Engineer: The target is a protein-glutamate methylesterase from Bacteroidota, possibly just one domain of it.

Target sequence: MTGCRVVAIGGSAGSIPVVTALLQALPTSFPFAVFVVLHRLKNVTSSMDTILTSKGRGLVIGEPDDKEAIVAHRVYLAPQNYHLLIEADRTISLDYSEPVHYSRPSIDVTFESIAMAYAGSAVAILLSGANQDGADGLLAIVRQGGVAIVQDPATAEYPVMPQAAINRNKNAVVLTPEHIASFLHTLND

Starting minibinder: GKEEQLKFLSELPAKELKALLDAMRNPAAIGNAEPSVLAFIKRIEKAYKKQKKKEAKQGGHHN

The predicted pose of the binder on its target:
């Protein structure tokens, strides 16, 4: 759909292979900003090396600085131990407030801030994970006119997270990882 | 663009097309939707009707 300005991807246990595949599948002229919020997971650093070596795709991938302005063609990785917040002026804040769902970063926190800052210009995607973080955030996205996509629980190594989101919002779009990748190609102008 | 949209929609089962259609008709967004978004919604609806009819002939085991 046209009008999308940001894509947000959240996940935890079992999500790294899917995140990697989605980022590698992005079109070379991807015209928006991507936010990636992953719970602290085993082998996250080595998997991020794989994502970062995809540099030939015209995307800059990395952890943002506090107060950084949000720009297109960037993939912003939420740092561990901080909540990644999107401010109303479309800058990034890194926040050391209390954990949400036992986690910093929390998927709910970032998705809720995106819903407020971008409204109908946001697509949020929730992947494999072992708790319900992200379900409330996806609902906030839908309430502000954005699109909420959930990985089909049948394809998730840990289906609790996508299933919790489906239970929370019957209008969430349930797609396989392959179909999520194909959907992202439709967002290109 | 249109070509990418049609290819994507052709890959989806009726269940996924229905979910996408309902999501794109979100009342919070639809009143201010750009013409290109309205065109995408029409393409989804057309794809859904076609795929649902096809799956009904196959016994609807997709559900």
């Amino acid at each position: 759909m046209t009008g999308c300005r940001v894509v947000a991807i959240g996940g935890s246990a079992g999500s790294i292979p899917v995140v990697t595949a989605l980022l590698q599948a992005l079109p070379t002229s991807f015209p928006f900003a991507v936010f990636v919020v992953l719970h602290r997971l085993k082998n996250v650093t080595s998997s991020m090396d794989t994502i970062l070596t995809s540099k030939g795709r015209g995307l800059v991938i990395g952890e943002p600085d506090d107060k950084e302005a949000i720009v297109a063609h960037r993939v912003y990785l939420a740092p561990q131990n901080y909540h990644l917040l999107i401010e109303a002026d479309r800058t990034i804040s890194l926040d050391y407030s209390e954990p949400v769902h036992y986690s910093r970063p929390s998927i709910d926190v970032t998705f809720e801030s995106i819903a407020m800052a971008y409204a109908g210009s946001a697509v949020a995607i929730l992947l494999s994970g072992a708790n319900q973080d992200g379900a409330d955030g996806l609902l906030a996205i839908v309430r502000q006119g954005g699109v909420a996509i959930v990985q089909d629980p049948a394809t998730a190594e840990y289906p609790v997270m996508p299933q919790a989101a489906i239970n929370r919002n019957k209008n969430a779009v349930v797609l396989t990882p392959e179909h999520i990748a194909s959907f992202l190609h439709t967002l290109n102008d | 663009g249109k070509e990418e949209q049609l290819k994507f929609l052709s890959e989806l089962p009726a269940k996924e097309l229905k979910a996408l259609l309902d999501a794109m008709r979100n009342p919070a967004a639809i009143g201010n939707a750009e013409p290109s978004v309205l065109a995408f919604i029409k393409r989804i609806e057309k794809a859904y009707k076609k795929q649902k009819k096809k799956e009904a002939k196959q016994g609807g085991h997709h559900n």

Analyst: Every structure and binding effect discussed here is a prediction, not a measurement.

Engineer: Does predicted binding get worse or better with M24I, in the binder's second helix?

Analyst: Worse, most likely. The binder's Met24 rests against the target's N-terminal Met1, whereas isoleucine finds no lasting contact. Both are hydrophobic, so the shorter, branched side chain probably lacks the reach. The starting design remains the reference.

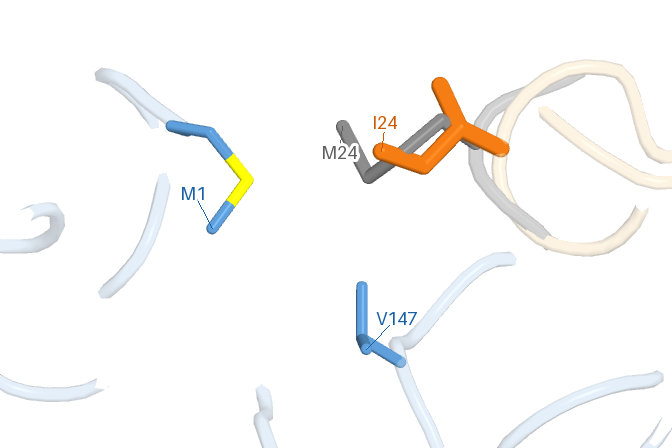
M24I near target Met1 and Val147, with the old side chain gray, the new one orange and target residues blue. Each close-up shows one of several predicted models, with close polar atoms joined by dashes; only those that persist from model to model count as bonds in the text.

Engineer: Can you tell me whether I30K, later in that helix, improves or worsens binding?

Analyst: It is predicted to improve it, so this design becomes the reference. Neither isoleucine nor lysine holds a consistent target contact here, although the binder's Glu4 now lies against target His185. A charged side chain may suit an exposed position better, but the local contacts don't explain the gain.

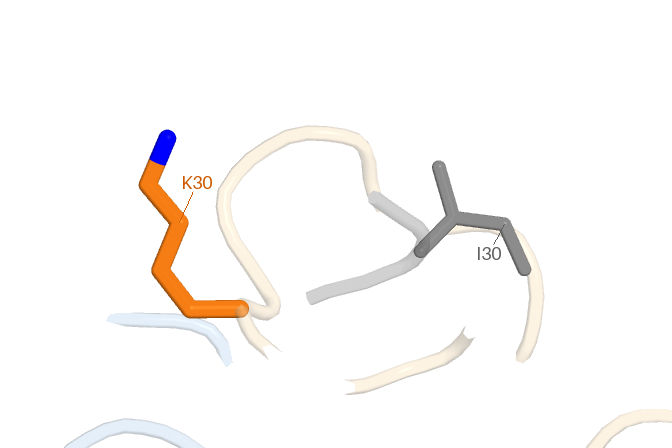
I30K, with the old binder laid onto the new pose and no target residue close enough to draw.

Engineer: Tell me what E11R, in the first helix, does to affinity.

Analyst: It leaves predicted affinity about unchanged. The binder's Glu11 hydrogen-bonds to target Ser182 and, through a backbone bond, to His179. Arginine gives those up for a salt bridge with target Glu178. The exchange of polar partners looks roughly even, and Glu11 stays.

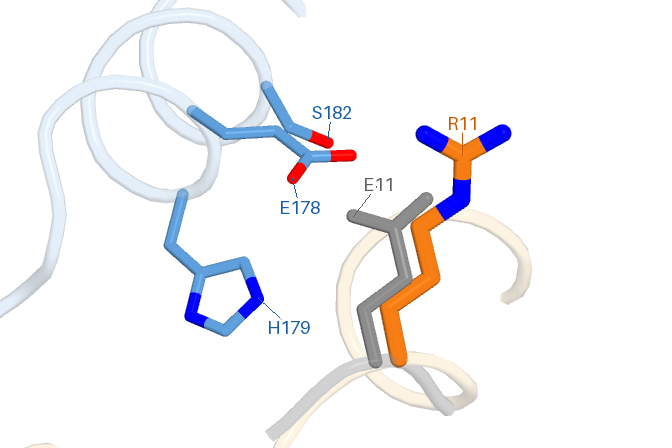
E11R with target Glu178, His179 and Ser182.

Engineer: Should E4L, near the start of the binder, be considered a downgrade from the reference?

Analyst: No, it is essentially a lateral move in the predictions. The binder's Glu4 leans on target His185, while leucine only grazes His185 and Thr186. There seems to be little surface here for a hydrophobic side chain to cover. The mutation is not kept.

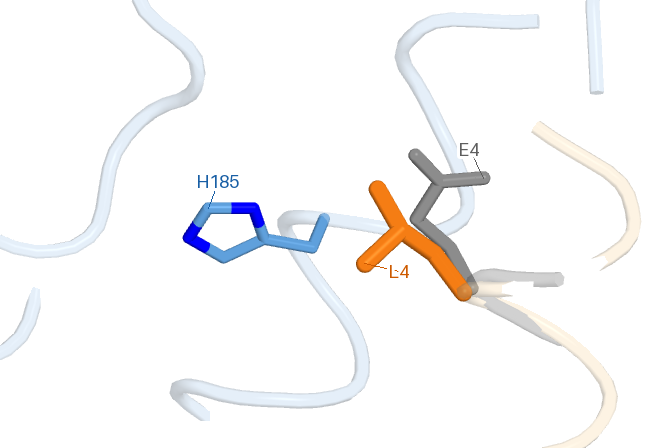
E4L beside target His185.

Engineer: Is A19S, in the second helix, an improvement or a regression?

Analyst: Neither; it is expected to perform on par. The binder's Ala19 just brushes target Asn171, Ala172 and Val173. Serine hydrogen-bonds to the backbone of target Val174, and binder Glu16 adds contacts with target Thr176 and His179. The new bonds may only repay the cost of taking polar groups out of water. The reference stays.

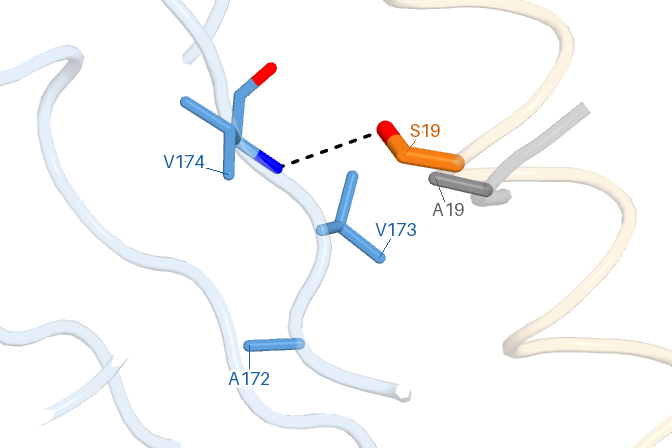
A19S alongside target Ala172, Val173 and Val174.

Engineer: Would the binder bind better or worse after P27R, also in the second helix?

Analyst: Better, by prediction. The binder's Pro27 has no stable partner, but arginine lies against target Met1 and hydrogen-bonds to the backbone of Thr2 and Gly120. Its long, donor-rich side chain plausibly suits the exposed carbonyls of these loops.

Binder Lys30 also engages now, bonding to the backbone of target Arg143 and resting on Gly145, which binder Ala29 lets go. The new reference carries I30K+P27R.

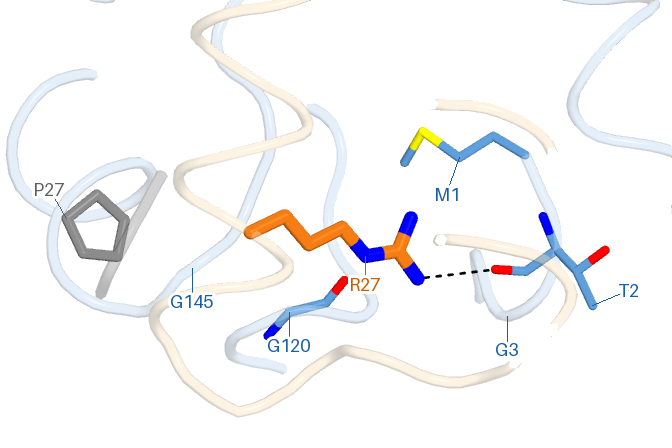
P27R with target Met1, Thr2, Gly3, Gly120 and Gly145, the old binder laid onto the new pose.

Engineer: On this reference, does binding get worse or better with E4L?

Analyst: Most likely neither, as the prediction again comes out level. Leucine once more swaps the glutamate's packing on target His185 for glancing contact with His185 and Thr186. Extra hydrophobicity earns nothing in either background, so the binder keeps Glu4.

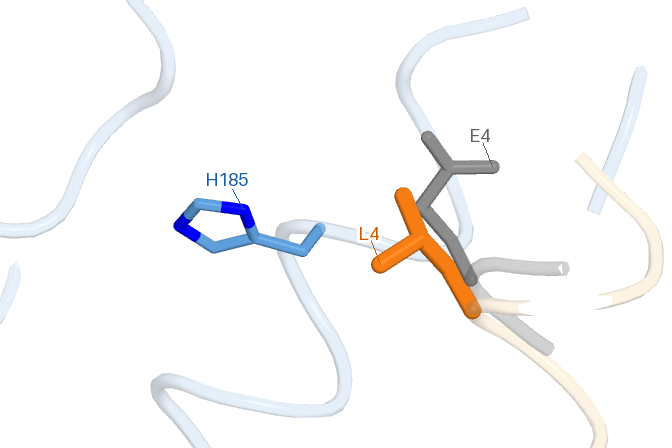
E4L in the updated binder, next to target His185.

Engineer: Does R27F improve or worsen binding?

Analyst: It worsens predicted binding. Phenylalanine settles against target Gly3 and Val147, but it cannot donate the hydrogen bonds that binder Arg27 makes to the backbone of target Thr2 and Gly120. Binder Glu11 also loses its bond to target Ser182. The ring's packing apparently fails to compensate, and Arg27 stays.

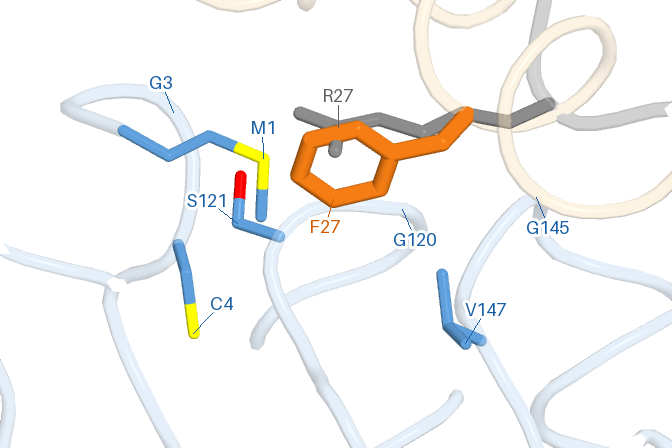
R27F among target residues including Met1, Gly3, Gly120 and Val147.

Engineer: What does E16D, early in the second helix, do to affinity?

Analyst: It raises predicted affinity. The binder's Glu16 sits against target Leu175 and hydrogen-bonds to His179, whereas the shorter aspartate only skims Val174 and Leu175. Binder Glu11 also loses its backbone bond to target His179, and binder Ala19 its packing on target Val173. These losses don't explain the gain, though they suggest those contacts are dispensable. The reference is now I30K+P27R+E16D.

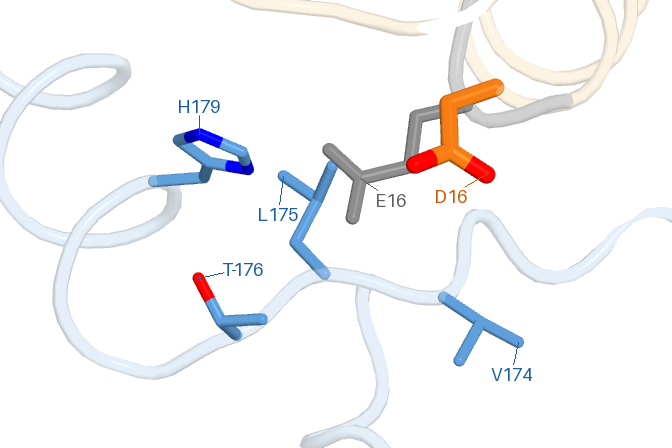
E16D near target Val174, Leu175, Thr176 and His179.

Engineer: We would like to know whether A23K, midway along that helix, counts as a downgrade.

Analyst: Yes, a large predicted downgrade. The binder's Ala23 lightly touches target Val147, Asn171 and Val173. With lysine, no reliable binding arrangement emerges, so there are no new contacts to read. My inference is that a long, charged side chain cannot fit where the helix passes close to those valines. Ala23 stays.

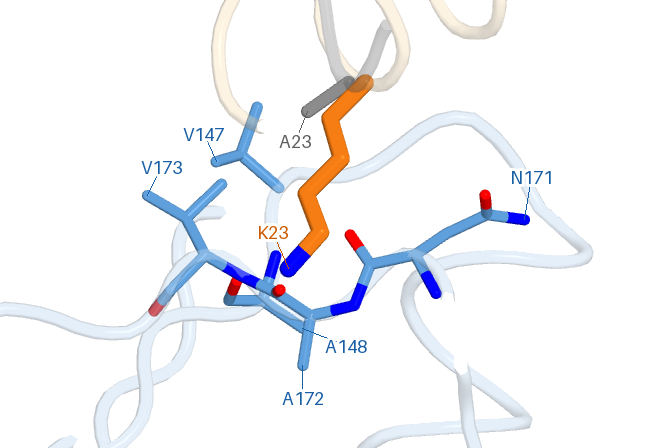
A23K laid onto the earlier design's pose, with target Val147, Asn171 and Val173.

Engineer: In terms of binding, is Q5W, in the first helix, an improvement or a regression?

Analyst: A severe regression, as modelled. The binder's Gln5 rests on target Thr186, and the tryptophan design cannot be placed on the target with confidence. The bulky, rigid indole may crowd a spot that flexible glutamine fits, though that is uncertain without a dependable structure. The mutation is dropped.

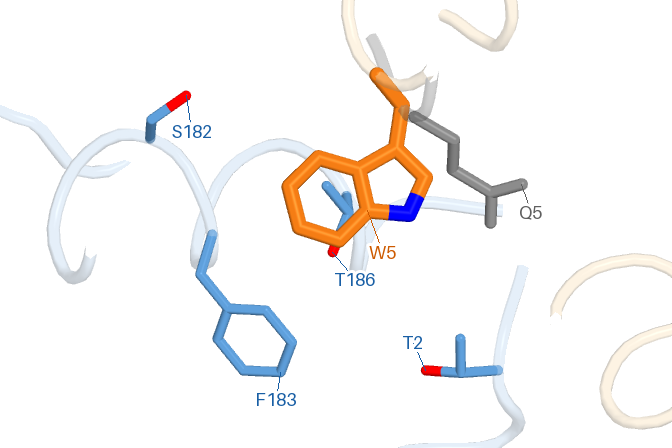
Q5W laid onto the earlier design's pose, with target Thr2, Ser182, Phe183 and Thr186.

Engineer: Would the binder do better or worse after F8Y, a turn further along?

Analyst: Worse, the prediction says. The binder's Phe8 nestles against His179, Ser182, Phe183 and Thr186 on a target helix. Tyrosine keeps Ser182 and picks up His185 but leaves the rest, perhaps because its hydroxyl is unwelcome beside Phe183.

The surroundings shift too. Binder Gln5 and Leu9 gain contacts with target Thr186, and binder Pro13 with target His179, while binder Glu4 loses target His185. Phe8 is retained.

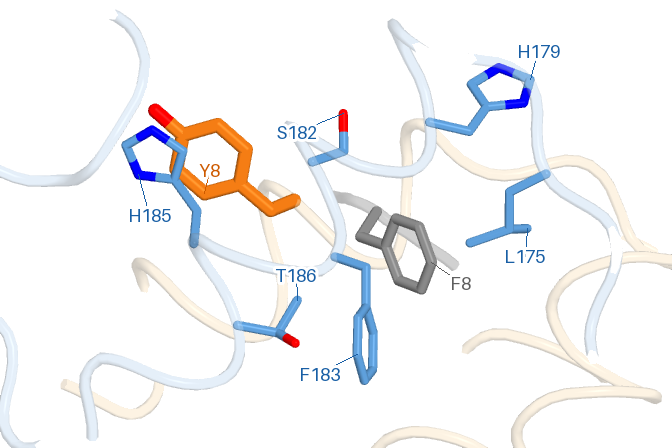
F8Y with target His179, Ser182, Phe183, His185 and Thr186.

Engineer: Back in the second helix, does binding get worse or better with R27K?

Analyst: Most likely neither, going by the prediction. In the current reference, binder Arg27 hydrogen-bonds to the backbone of target Thr2, Gly3 and Gly120 and lies on Gly145. Lysine preserves the Thr2 and Gly120 bonds, which suggests that a long, positively charged donor bridging those loops is what matters. Arg27 remains.

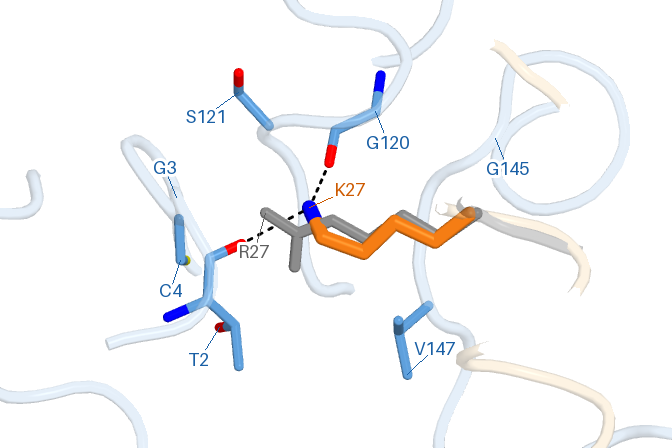
R27K with target Thr2, Gly3, Gly120 and Gly145.

Engineer: Can you tell me whether R27Y improves or worsens binding?

Analyst: It is predicted to worsen it greatly. Tyrosine lies on target Gly120 and Val147, and despite its hydroxyl it makes none of arginine's backbone bonds. Binder Glu11 gains a bond to target His179, but binder Glu4, Phe8 and Asn32 lose their contacts with target His185, Thr186 and Gly120, respectively. The ring seems to unsettle the wider interface. Both aromatics do worse than arginine, which stays.

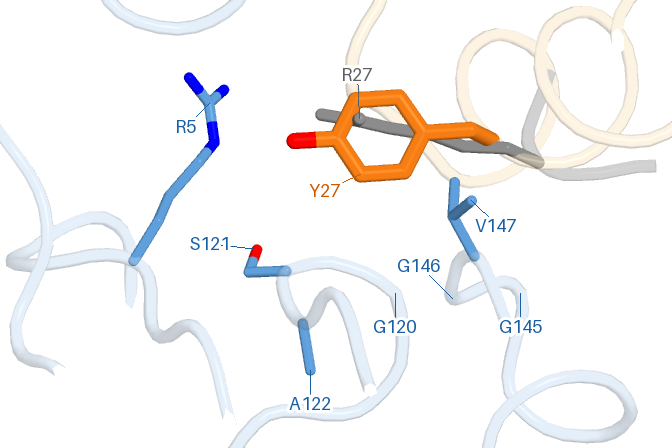
R27Y among target residues including Gly120, Gly145 and Val147.

Engineer: Tell me what F40Y, in the third helix, does to affinity.

Analyst: It leaves computed affinity much the same. The binder's Phe40 rests on target Thr2, while tyrosine makes only faint contact with Thr2 and Thr186. The hydroxyl is tolerated here, unlike at binder position 8, perhaps because this ring is more peripheral. The reference is unchanged.

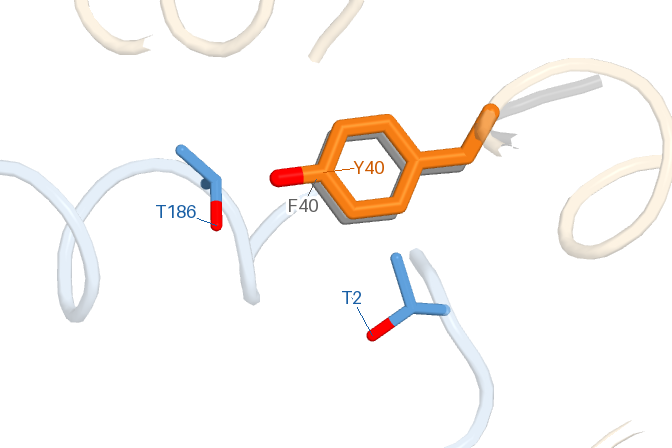
F40Y near target Thr2 and Thr186.

Engineer: Is N32Y, in the loop after the second helix, a downgrade?

Analyst: No, the prediction makes it a sideways step. The binder's Asn32 sits against target Gly120, and tyrosine extends that contact to Ala119. There is room for a ring, but these small loop residues probably offer it little to grip. Asn32 stays.

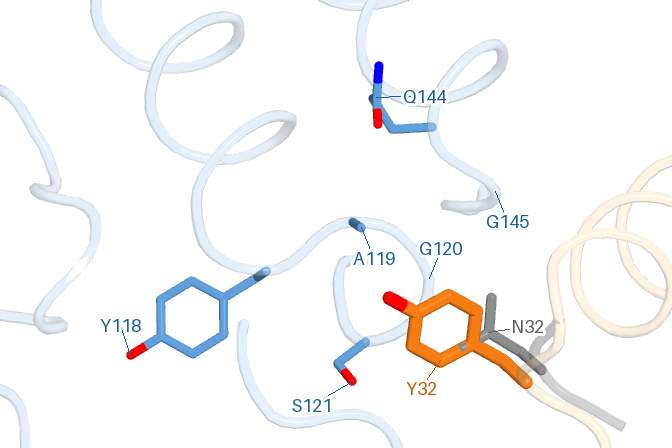
N32Y by the target loop containing Ala119 and Gly120.

Engineer: And is E34N, in the same loop, an improvement or a regression?

Analyst: Neither; predicted binding is on par. The binder's Glu34 grazes target Gly3, and asparagine grazes Thr2 instead. With so little contact either way, the charge appears unimportant, and the mutation is not carried forward.

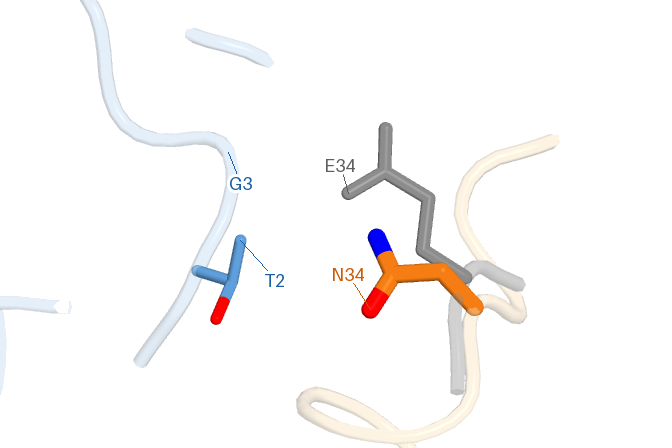
E34N near target Thr2 and Gly3.

Engineer: Which design is best overall?

Analyst: The one carrying E16D+P27R+I30K. It is predicted to bind far better than the start, with a confidently modelled interface.

Final sequence: GKEEQLKFLSELPAKDLKALLDAMRNRAAKGNAEPSVLAFIKRIEKAYKKQKKKEAKQGGHHN

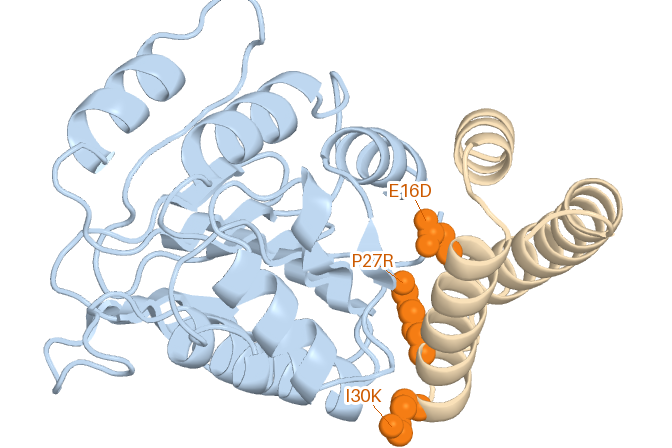
The final complex, with the target pale blue, the binder pale orange and the side chains that differ from the start as orange spheres.

Engineer: So what does this target want from a binder?

Analyst: The predictions favor nonpolar packing on the target helix running from His179 to Thr186. Binder Phe8 is central there and does better than tyrosine, with Glu4, Gln5, Glu11 and Leu12 around it.

They also favor hydrogen-bond donors facing the target's exposed backbone. Binder position 27 wants arginine or lysine to reach target Thr2 and Gly120. Binder Asn26 and Lys30 bond to the backbone of target Val142 and Arg143, while binder Ser36, Val37 and Phe40 cover the target's N-terminus.

Elsewhere in the binder, aspartate is preferred to glutamate at 16, for unclear reasons, and methionine to isoleucine at 24. The substitutions tried at 4, 11, 19, 32, 34 and 40 make little difference, even when they add a polar bond. The predictions argue against aromatic rings at 27, tryptophan at 5, and lysine in place of the small Ala23.